# Side-chain recognition between a minibinder and a DUF5678 protein

The target is a DUF5678 domain-containing protein from Clostridium gasigenes, possibly one domain of it: MWVRVQNKEILIDAKFIFINRGITKKSKGIIRASAINSVEETIIGQYESMEEAKIVFEDIQSNIADGKRLYIMP

The starting design is a 90-residue minibinder: NSNGLSPRDQAILDELIARAKIFMTAKLDAMRAKGEKITDEGFHELLQEFKRKQRSRIAQLGDMKLALNILAEEMVDFVLKEYPDIIDNN

The predicted pose of the binder on its target:
Amino acid sequence: MWVRVQNKEILIDAKFIFINRGITKKSKGIIRASAINSVEETIIGQYESMEEAKIVFEDIQSNIADGKRLYIMP
Amino acid sequence: NSNGLSPRDQAILDELIARAKIFMTAKLDAMRAKGEKITDEGFHELLQEFKRKQRSRIAQLGDMKLALNILAEEMVDFVLKEYPDIIDNN
């Protein structure tokens, strides 16, 4: 699925999407994505809490299930 | 109790974690000496630099994405434990 990176003019083809902790208290939940065959990841969204990040992650999952081809990171 | 990795992948991951701690120590000690703070973006970029340097070893993983996700979480724990003083919480 194509993803527009949070607050940026960047589209990436996200084949793997991860939810992880950040190291700072202002970004406790981080969503990362990678292309197939890449060792590198891109931060696509940062959220103040893991709860917020999980809501976004589940919304991405729902959009994939609905066959959507583009997701705009809130 | 397994994290879902094969024994071979676990051995490679353990090696990568050990190498990552050495790499991060060198980078973060230098930042501390300069009075610099690390952001989430800065930490992320250091981890990508490490992974680029270890690309050949990483390519030997069977379940690369699972192993690299565990590596990322291990490095979050490492930084929070060993370098809480340089985290940029602005």

The site spans several target strands and two loops. One loop presents Ile23 and Thr24, while the other places Val39 beside the acidic Glu40 and Glu41. The strands contribute the rings of Phe16 and Phe18 and the polar groups of Asn20, Arg21 and Arg32.

Binder helix 2 runs from the target's Ile23 loop to its Val39 loop, and helix 3 returns across the strands. All structures and binding outcomes here are computed predictions, with no measurements behind them. Each variant is made from the parent sequence, the best design so far, and its mutations are carried forward only if predicted binding improves.

## E73I+V79A+I87V

For binding to the target, E73I+V79A+I87V is predicted to be very harmful. Binder Glu73 hydrogen-bonds to target Asn20 and the Arg21 backbone and forms a salt bridge with Arg21, none of which isoleucine can do. Binder Ala79 falls short of target Ile23, while Val87 shifts from target Thr24 to Ile23. Both polar and packing losses may contribute.

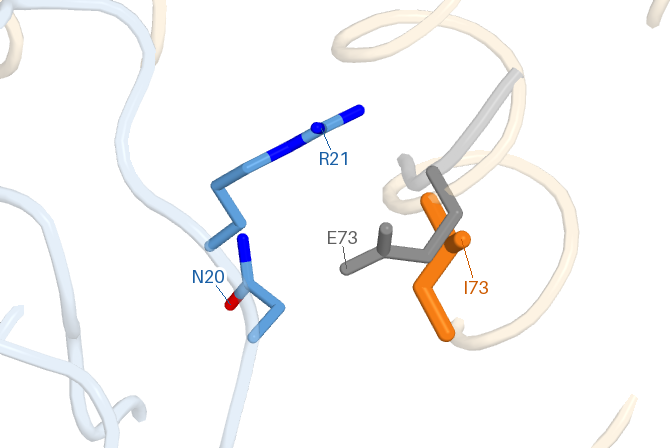
E73I beside target Asn20 and Arg21, with the old side chain gray, the new one orange and target residues blue. Dashes in these pictures mark polar contacts in a single prediction; some don't hold up in repeat predictions, and the text doesn't count them.

## T39I+E73F+D88L

With T39I+E73F+D88L, predicted binding deteriorates relative to the parent sequence. Binder Ile39 gains packing against target Thr24, which Leu88 only grazes. Phenylalanine at binder position 73 gives up the polar bonds to target Asn20 and Arg21, and the binder's tail releases target Lys25. The added packing apparently cannot compensate.

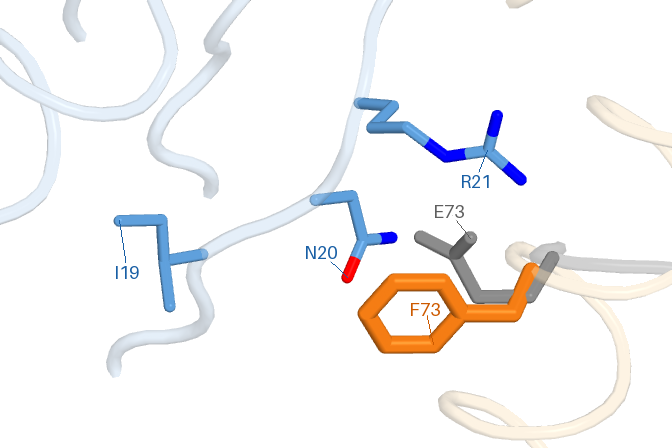
E73F beside target Ile19, Asn20 and Arg21.

## D40H+K51A

Introduced into the parent sequence, D40H+K51A produces no net change in modelled binding. Binder His40 loses the aspartate's hydrogen bonds to target Thr24 but lies against Gly22, Ile23 and Ile30. Binder Ala51 still touches target Val39, without the lysine's hydrogen bond or salt bridge. Those polar contacts seem dispensable, unless the new packing offsets their loss.

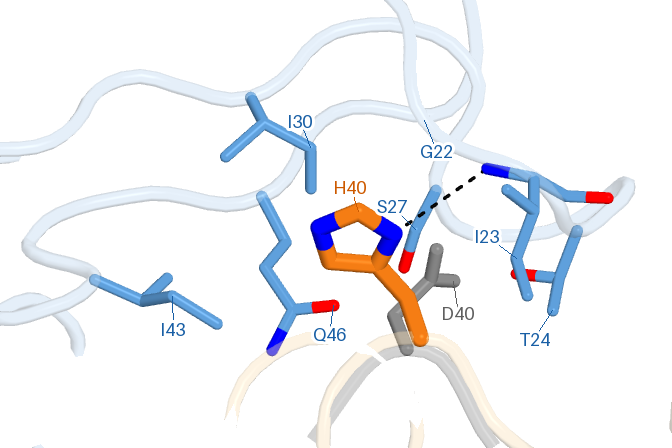
D40H among target Gly22, Ile23, Thr24 and Ile30.

## R52Y+N69T+V76Q

The modelled interaction of R52Y+N69T+V76Q loses much strength against the parent sequence. Binder position 52 gives up its salt bridge to target Glu40, and position 69 loses its hydrogen bond to target Asn20 and most of its contact with Phe18. Binder Gln76 reaches the target Arg21 backbone, but sets a polar amide beside hydrophobic Ile23. The three effects cannot be separated here.

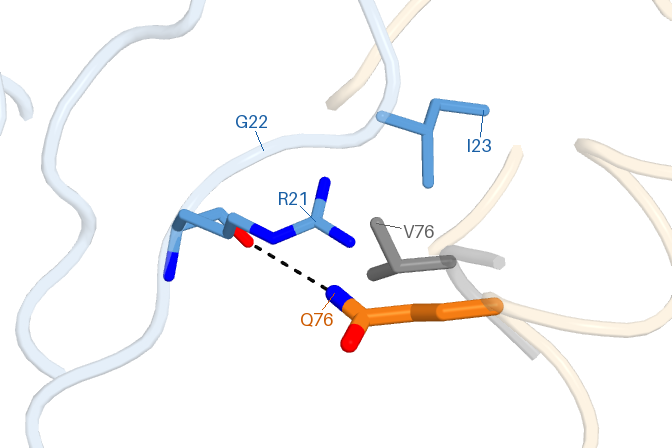
V76Q beside target Arg21, Gly22 and Ile23.

## R52Y+K65Y+I87L

Compared with the parent sequence, R52Y+K65Y+I87L shows essentially no change in predicted affinity. Binder Tyr65 preserves the lysine's packing against target Phe16 and Phe18 and its bond to the Ser38 backbone, while binder Leu87 moves onto target Ile23. The salt bridge from binder position 52 is again absent, so its loss alone probably does not explain the preceding result.

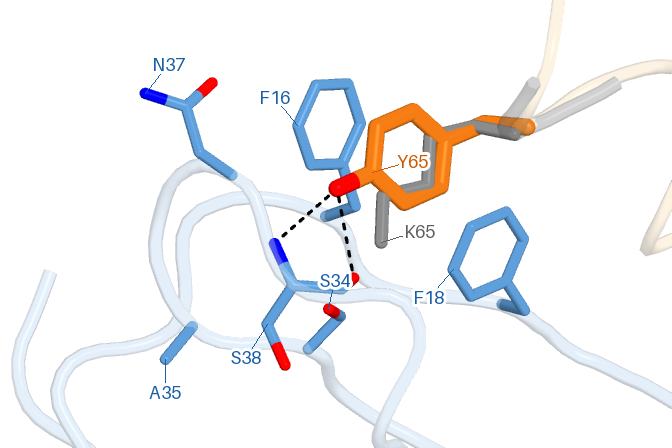
K65Y beside target Phe16, Phe18, Ser34 and Ser38.

## A26K+K51R

For A26K+K51R, the computed strength of binding persists. Binder position 26, on helix 1, makes no lasting target contact with either side chain. Binder Arg51 reproduces the lysine's contacts with target Val39 and Glu41, although it brings positive charge near target Arg32.

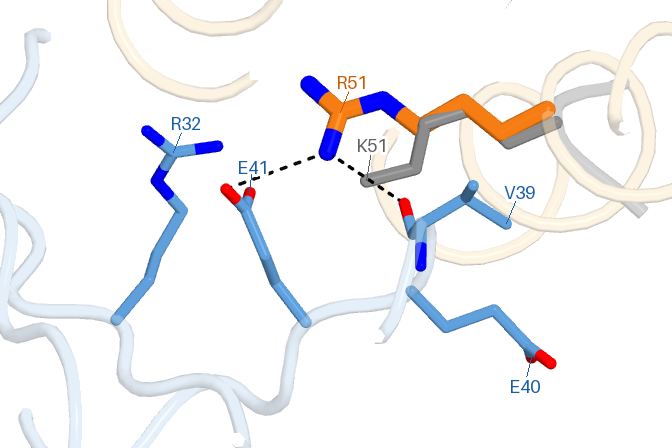
K51R beside target Arg32, Val39, Glu40 and Glu41.

## I38L+K65A+L80H

For predicted binding, I38L+K65A+L80H is inconsequential. Binder Leu38 and His80 both stay against target Ile23, and the histidine adds a hydrogen bond to its backbone. Binder Ala65 keeps only the contact with target Phe18. The lysine's bonds to target Ser34 and Ser38 may matter little, or gains elsewhere may balance them.

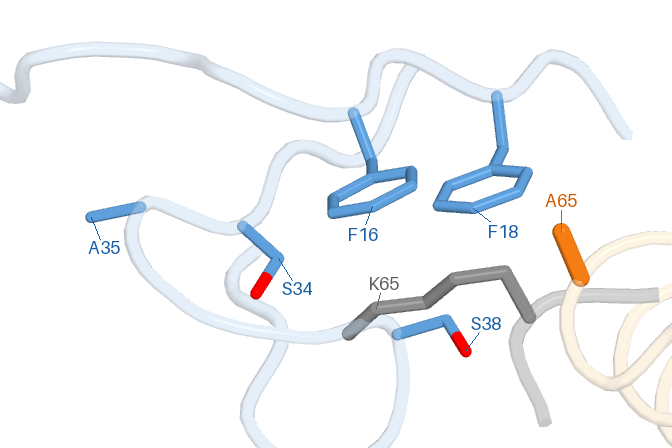
K65A beside target Phe16, Phe18, Ser34 and Ser38.

## K65D

With K65D alone, predicted binding deteriorates. Binder Asp65 still meets target Phe16 and Phe18 but bonds to neither Ser34 nor Ser38, and several binder contacts with target Val39 disappear. A carboxylate is plausibly a poor neighbour for aromatic rings and a nearby acidic loop.

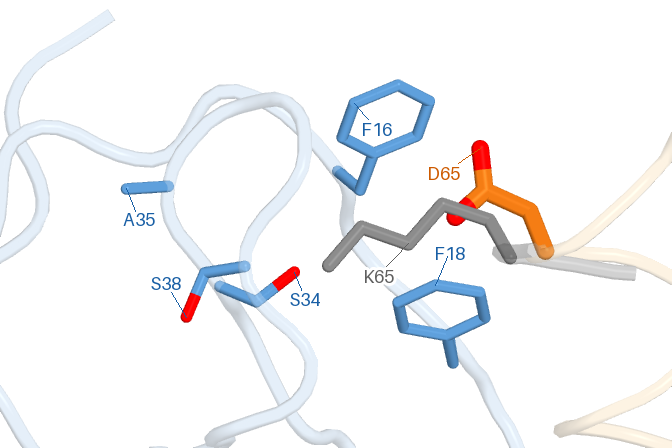
K65D beside target Phe16, Phe18, Ser34 and Ser38.

## K65R+E73D

In the parent sequence, K65R+E73D produces no net change in computed binding. Binder Arg65 retains the lysine's contacts and adds a salt bridge to target Glu41. The shorter binder Asp73 loses the glutamate's hydrogen bonds yet still pairs with target Arg21. Charge may be the main requirement at position 73, although the new arginine could mask a cost.

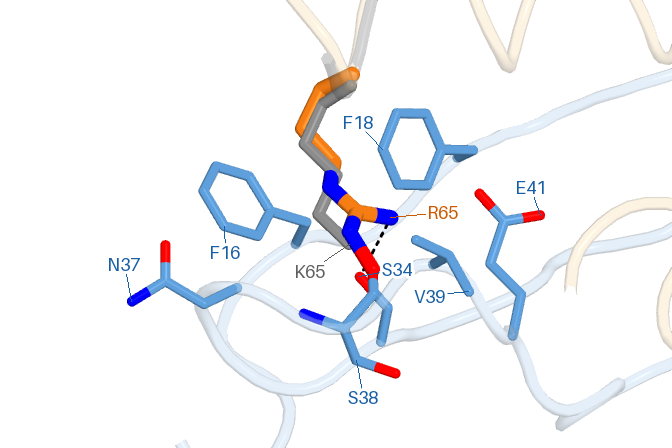
K65R among target Phe16, Phe18, Ser34, Ser38 and Glu41.

## E41P+H44R+K65R

The predicted interaction of E41P+H44R+K65R loses strength against the parent sequence. Binder Pro41 cannot keep the hydrogen bond to target Gln46. Binder Arg44 trades the histidine's bond to the target Glu41 backbone for a salt bridge, and presses against the like-charged target Arg32. Since K65R is tolerated in the preceding variant, suspicion falls on the other two mutations.

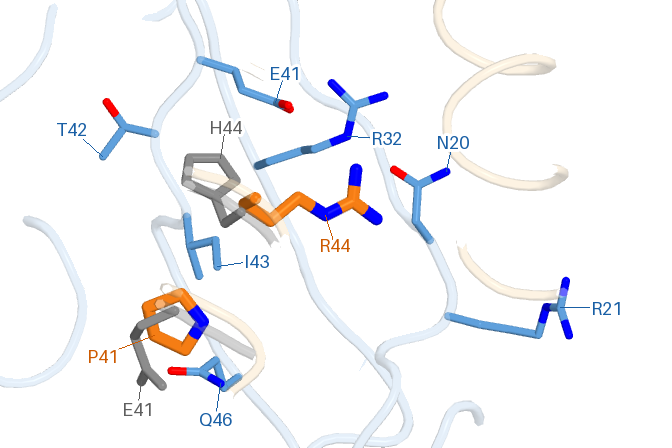
H44R and E41P near target Arg32, Glu41, Ile43 and Gln46.

## M24F+Q48M

The binder carrying M24F+Q48M shows about the same predicted affinity as the parent sequence. Binder position 24 remains outside the interface. Binder Met48 lies along target Glu40 and Glu41, replacing a hydrogen bond to the target backbone with packing in what appears an even exchange.

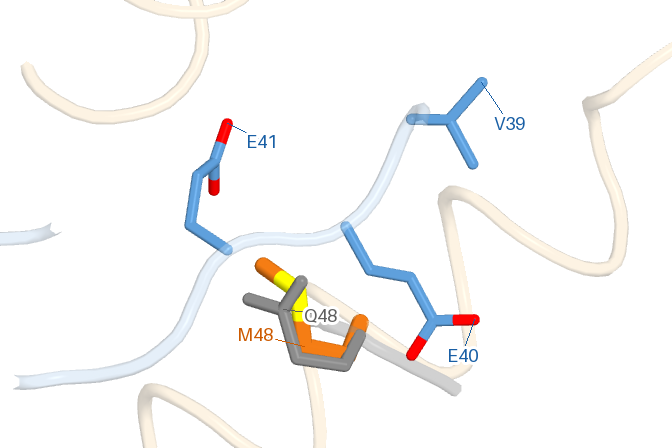
Q48M beside target Val39, Glu40 and Glu41.

## V76W

For V76W, the modelled strength of binding shrinks. Binder Val76 fits against both target Arg21 and Ile23, whereas tryptophan keeps only Ile23. Binder Asp40 and Glu73 each also lose a hydrogen bond to the target backbone, suggesting that the bulky ring disturbs a close fit.

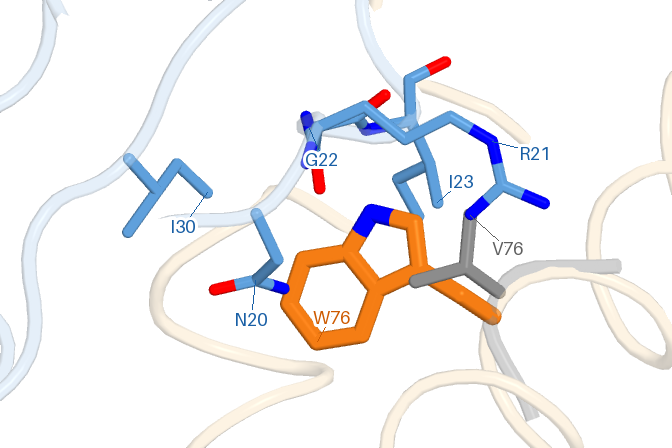
V76W beside target Arg21, Gly22, Ile23 and Ile30.

## E41K+N69I+E73Q

E41K+N69I+E73Q is predicted to harm binding. Binder Lys41 loses touch with target Gln46, and Ile69 retains packing against target Phe18 but cannot bond to Asn20. Binder Gln73, similar to glutamate in shape but neutral, only brushes target Asn20 and Arg21. This fits a need for negative charge there without isolating it.

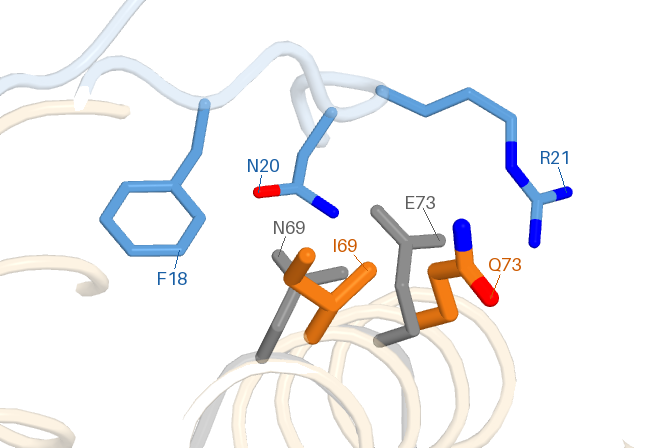
E73Q and N69I beside target Phe18, Asn20 and Arg21.

## K65M

With K65M, predicted binding persists essentially unchanged. Binder Met65 covers target Phe16 and Phe18 without hydrogen-bonding to Ser34 or Ser38. Aspartate loses those same bonds, so its penalty more likely reflects its charge or short polar side chain.

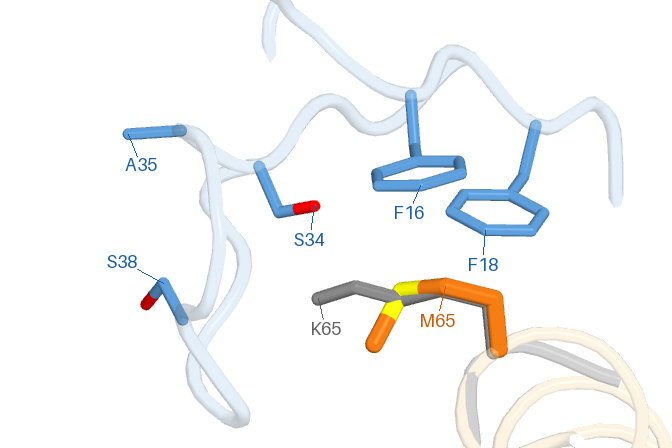
K65M beside target Phe16, Phe18, Ser34 and Ser38.

## K51W+R55E

Introduced into the parent sequence, K51W+R55E produces a gain in predicted binding. Binder Trp51 rests against target Val39 and Glu41, giving up the lysine's hydrogen bond and salt bridge. Binder Glu55 abandons the arginine's contacts with target Val39 and Glu40, while Met64 gains contact with target Ser38. The broad indole covering the loop is a plausible cause, though neither mutation is tested alone. This variant becomes the parent sequence.

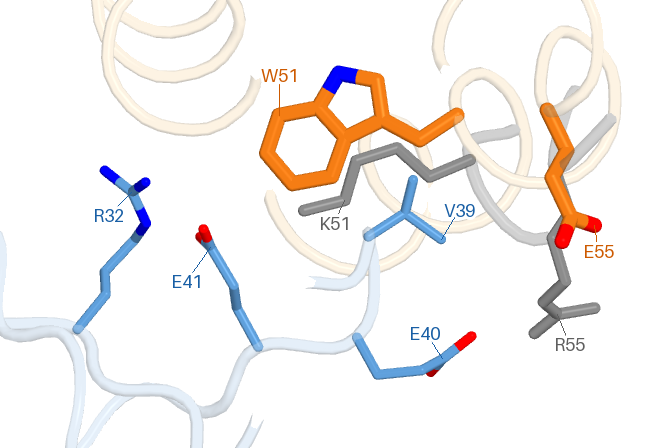
K51W and R55E near target Arg32, Val39, Glu40 and Glu41.

## M64R

The computed interaction of M64R loses strength against the new parent sequence. Binder Met64 leans on target Ser38, whereas arginine finds no stable partner, and binder Gln48 loses its bond to the target Glu41 backbone. Positive charge near an acidic loop seemingly offers little when it fails to pair.

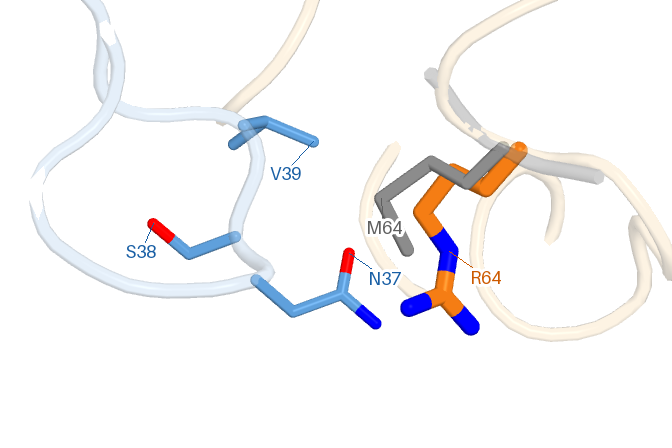
M64R near target Asn37, Ser38 and Val39.

## A72K

Compared with the parent sequence, the binder carrying A72K shows a gain in predicted affinity. Binder Ala72 scarcely reaches the target, but lysine extends to hydrogen-bond with target Asn20 and form a salt bridge with Glu41, packing against both. Binder His44 also gains a hydrogen bond to target Arg32. These additions apparently outweigh the lysine's proximity to that positive arginine, and A72K joins the parent sequence.

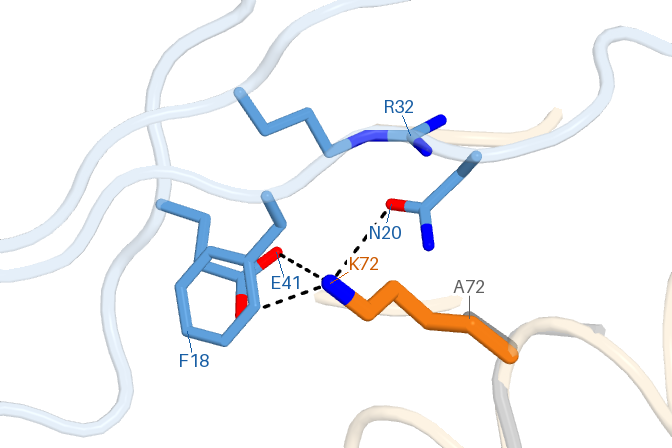
A72K among target Phe18, Asn20, Arg32 and Glu41.

## Q48E+K65H

For Q48E+K65H, the predicted strength of binding shrinks sharply. Binder Glu48 bonds to the target Glu41 backbone but brings negative charge to an acidic loop, and the salt bridge from binder Arg52 to target Glu40 disappears, as do bonds to target Arg32 and Gln46. Binder His65 keeps only the aromatic packing, much as the tolerated methionine does. Repulsion at position 48 is therefore a reasonable, unproven explanation.

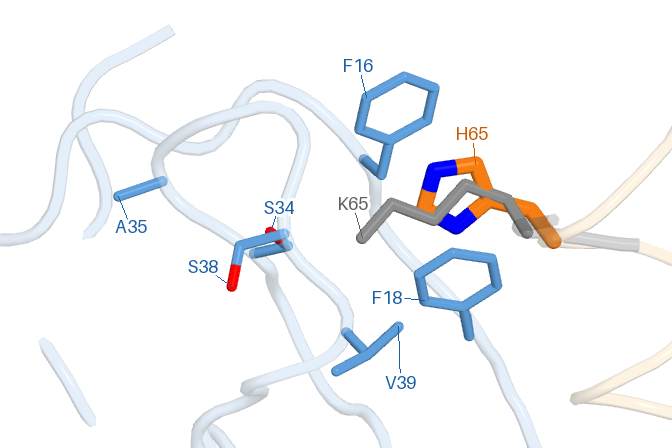
K65H beside target Phe16, Phe18, Ser34 and Ser38.

## F43L+Q48M+E55R

For binding to the target, F43L+Q48M+E55R is predicted to be beneficial. Binder Leu43 maintains contact with target Ile23, and Met48 settles against target Glu40 and Glu41, which glutamine only skims in this parent sequence. The restored binder Arg55 makes no lasting contact, though it may relieve longer-range repulsion. Q48M appears earlier in a neutral variant, so the gain may depend on its companions or the changed background. All three mutations are kept.

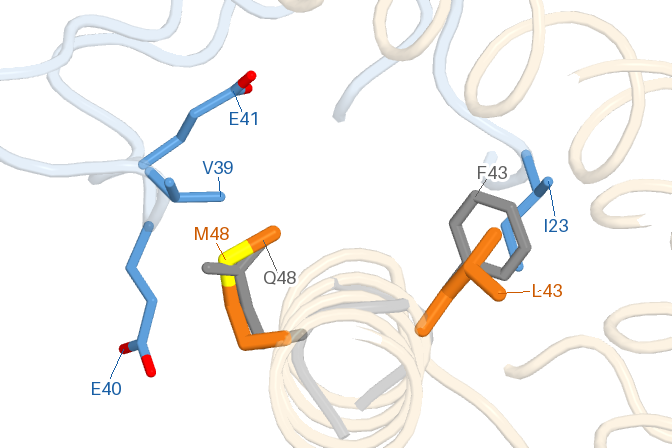
Q48M and F43L beside target Ile23, Val39, Glu40 and Glu41.

## The resulting design

The best design carries F43L+Q48M+K51W+A72K, with position 55 back to its original arginine: NSNGLSPRDQAILDELIARAKIFMTAKLDAMRAKGEKITDEGLHELLMEFWRKQRSRIAQLGDMKLALNILKEEMVDFVLKEYPDIIDNN

Its predicted binding is far better than that of the starting design, and its interface is modelled with confidence.

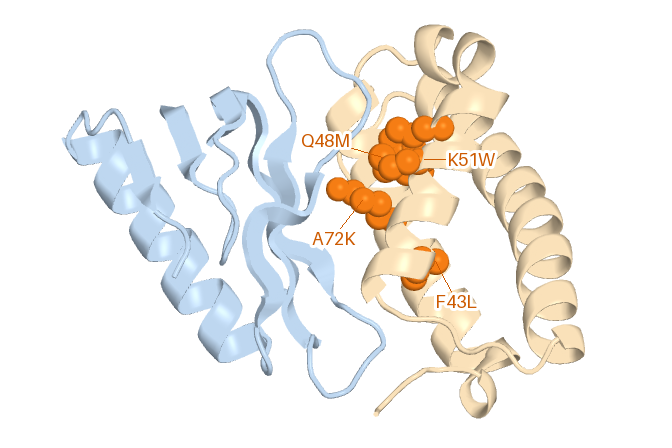
The final complex, with the target pale blue, the binder pale orange and side chains that differ from the start as orange spheres.

## What the target wants from a binder

Along the target's strands, the predictions favor well-placed polar partners. Lysine at binder position 72 links target Asn20 and Glu41, and is the only gain traced to a single mutation. An acid at binder position 73 pairs with target Arg21, and every variant lacking it fares worse, though each carries other mutations. Binder Glu41, His44 and Asn69 are worth retaining on similarly shared evidence.

At the loops, the predictions favor fitted packing. Binder Ile38, Leu43, Val76, Val79, Leu80 and Ile87 surround target Ile23, while binder Asp40 bonds to that loop's backbone. Binder Met48 and Trp51 cover the target stretch from Val39 to Glu41, showing that even an acidic loop offers surface for nonpolar side chains. Binder position 65, over target Phe16 and Phe18, accepts lysine or methionine and appears to tolerate several others.

The predictions argue against tryptophan's bulk at binder position 76, an unpaired arginine at 64, and negative charge at 65 and probably at 48.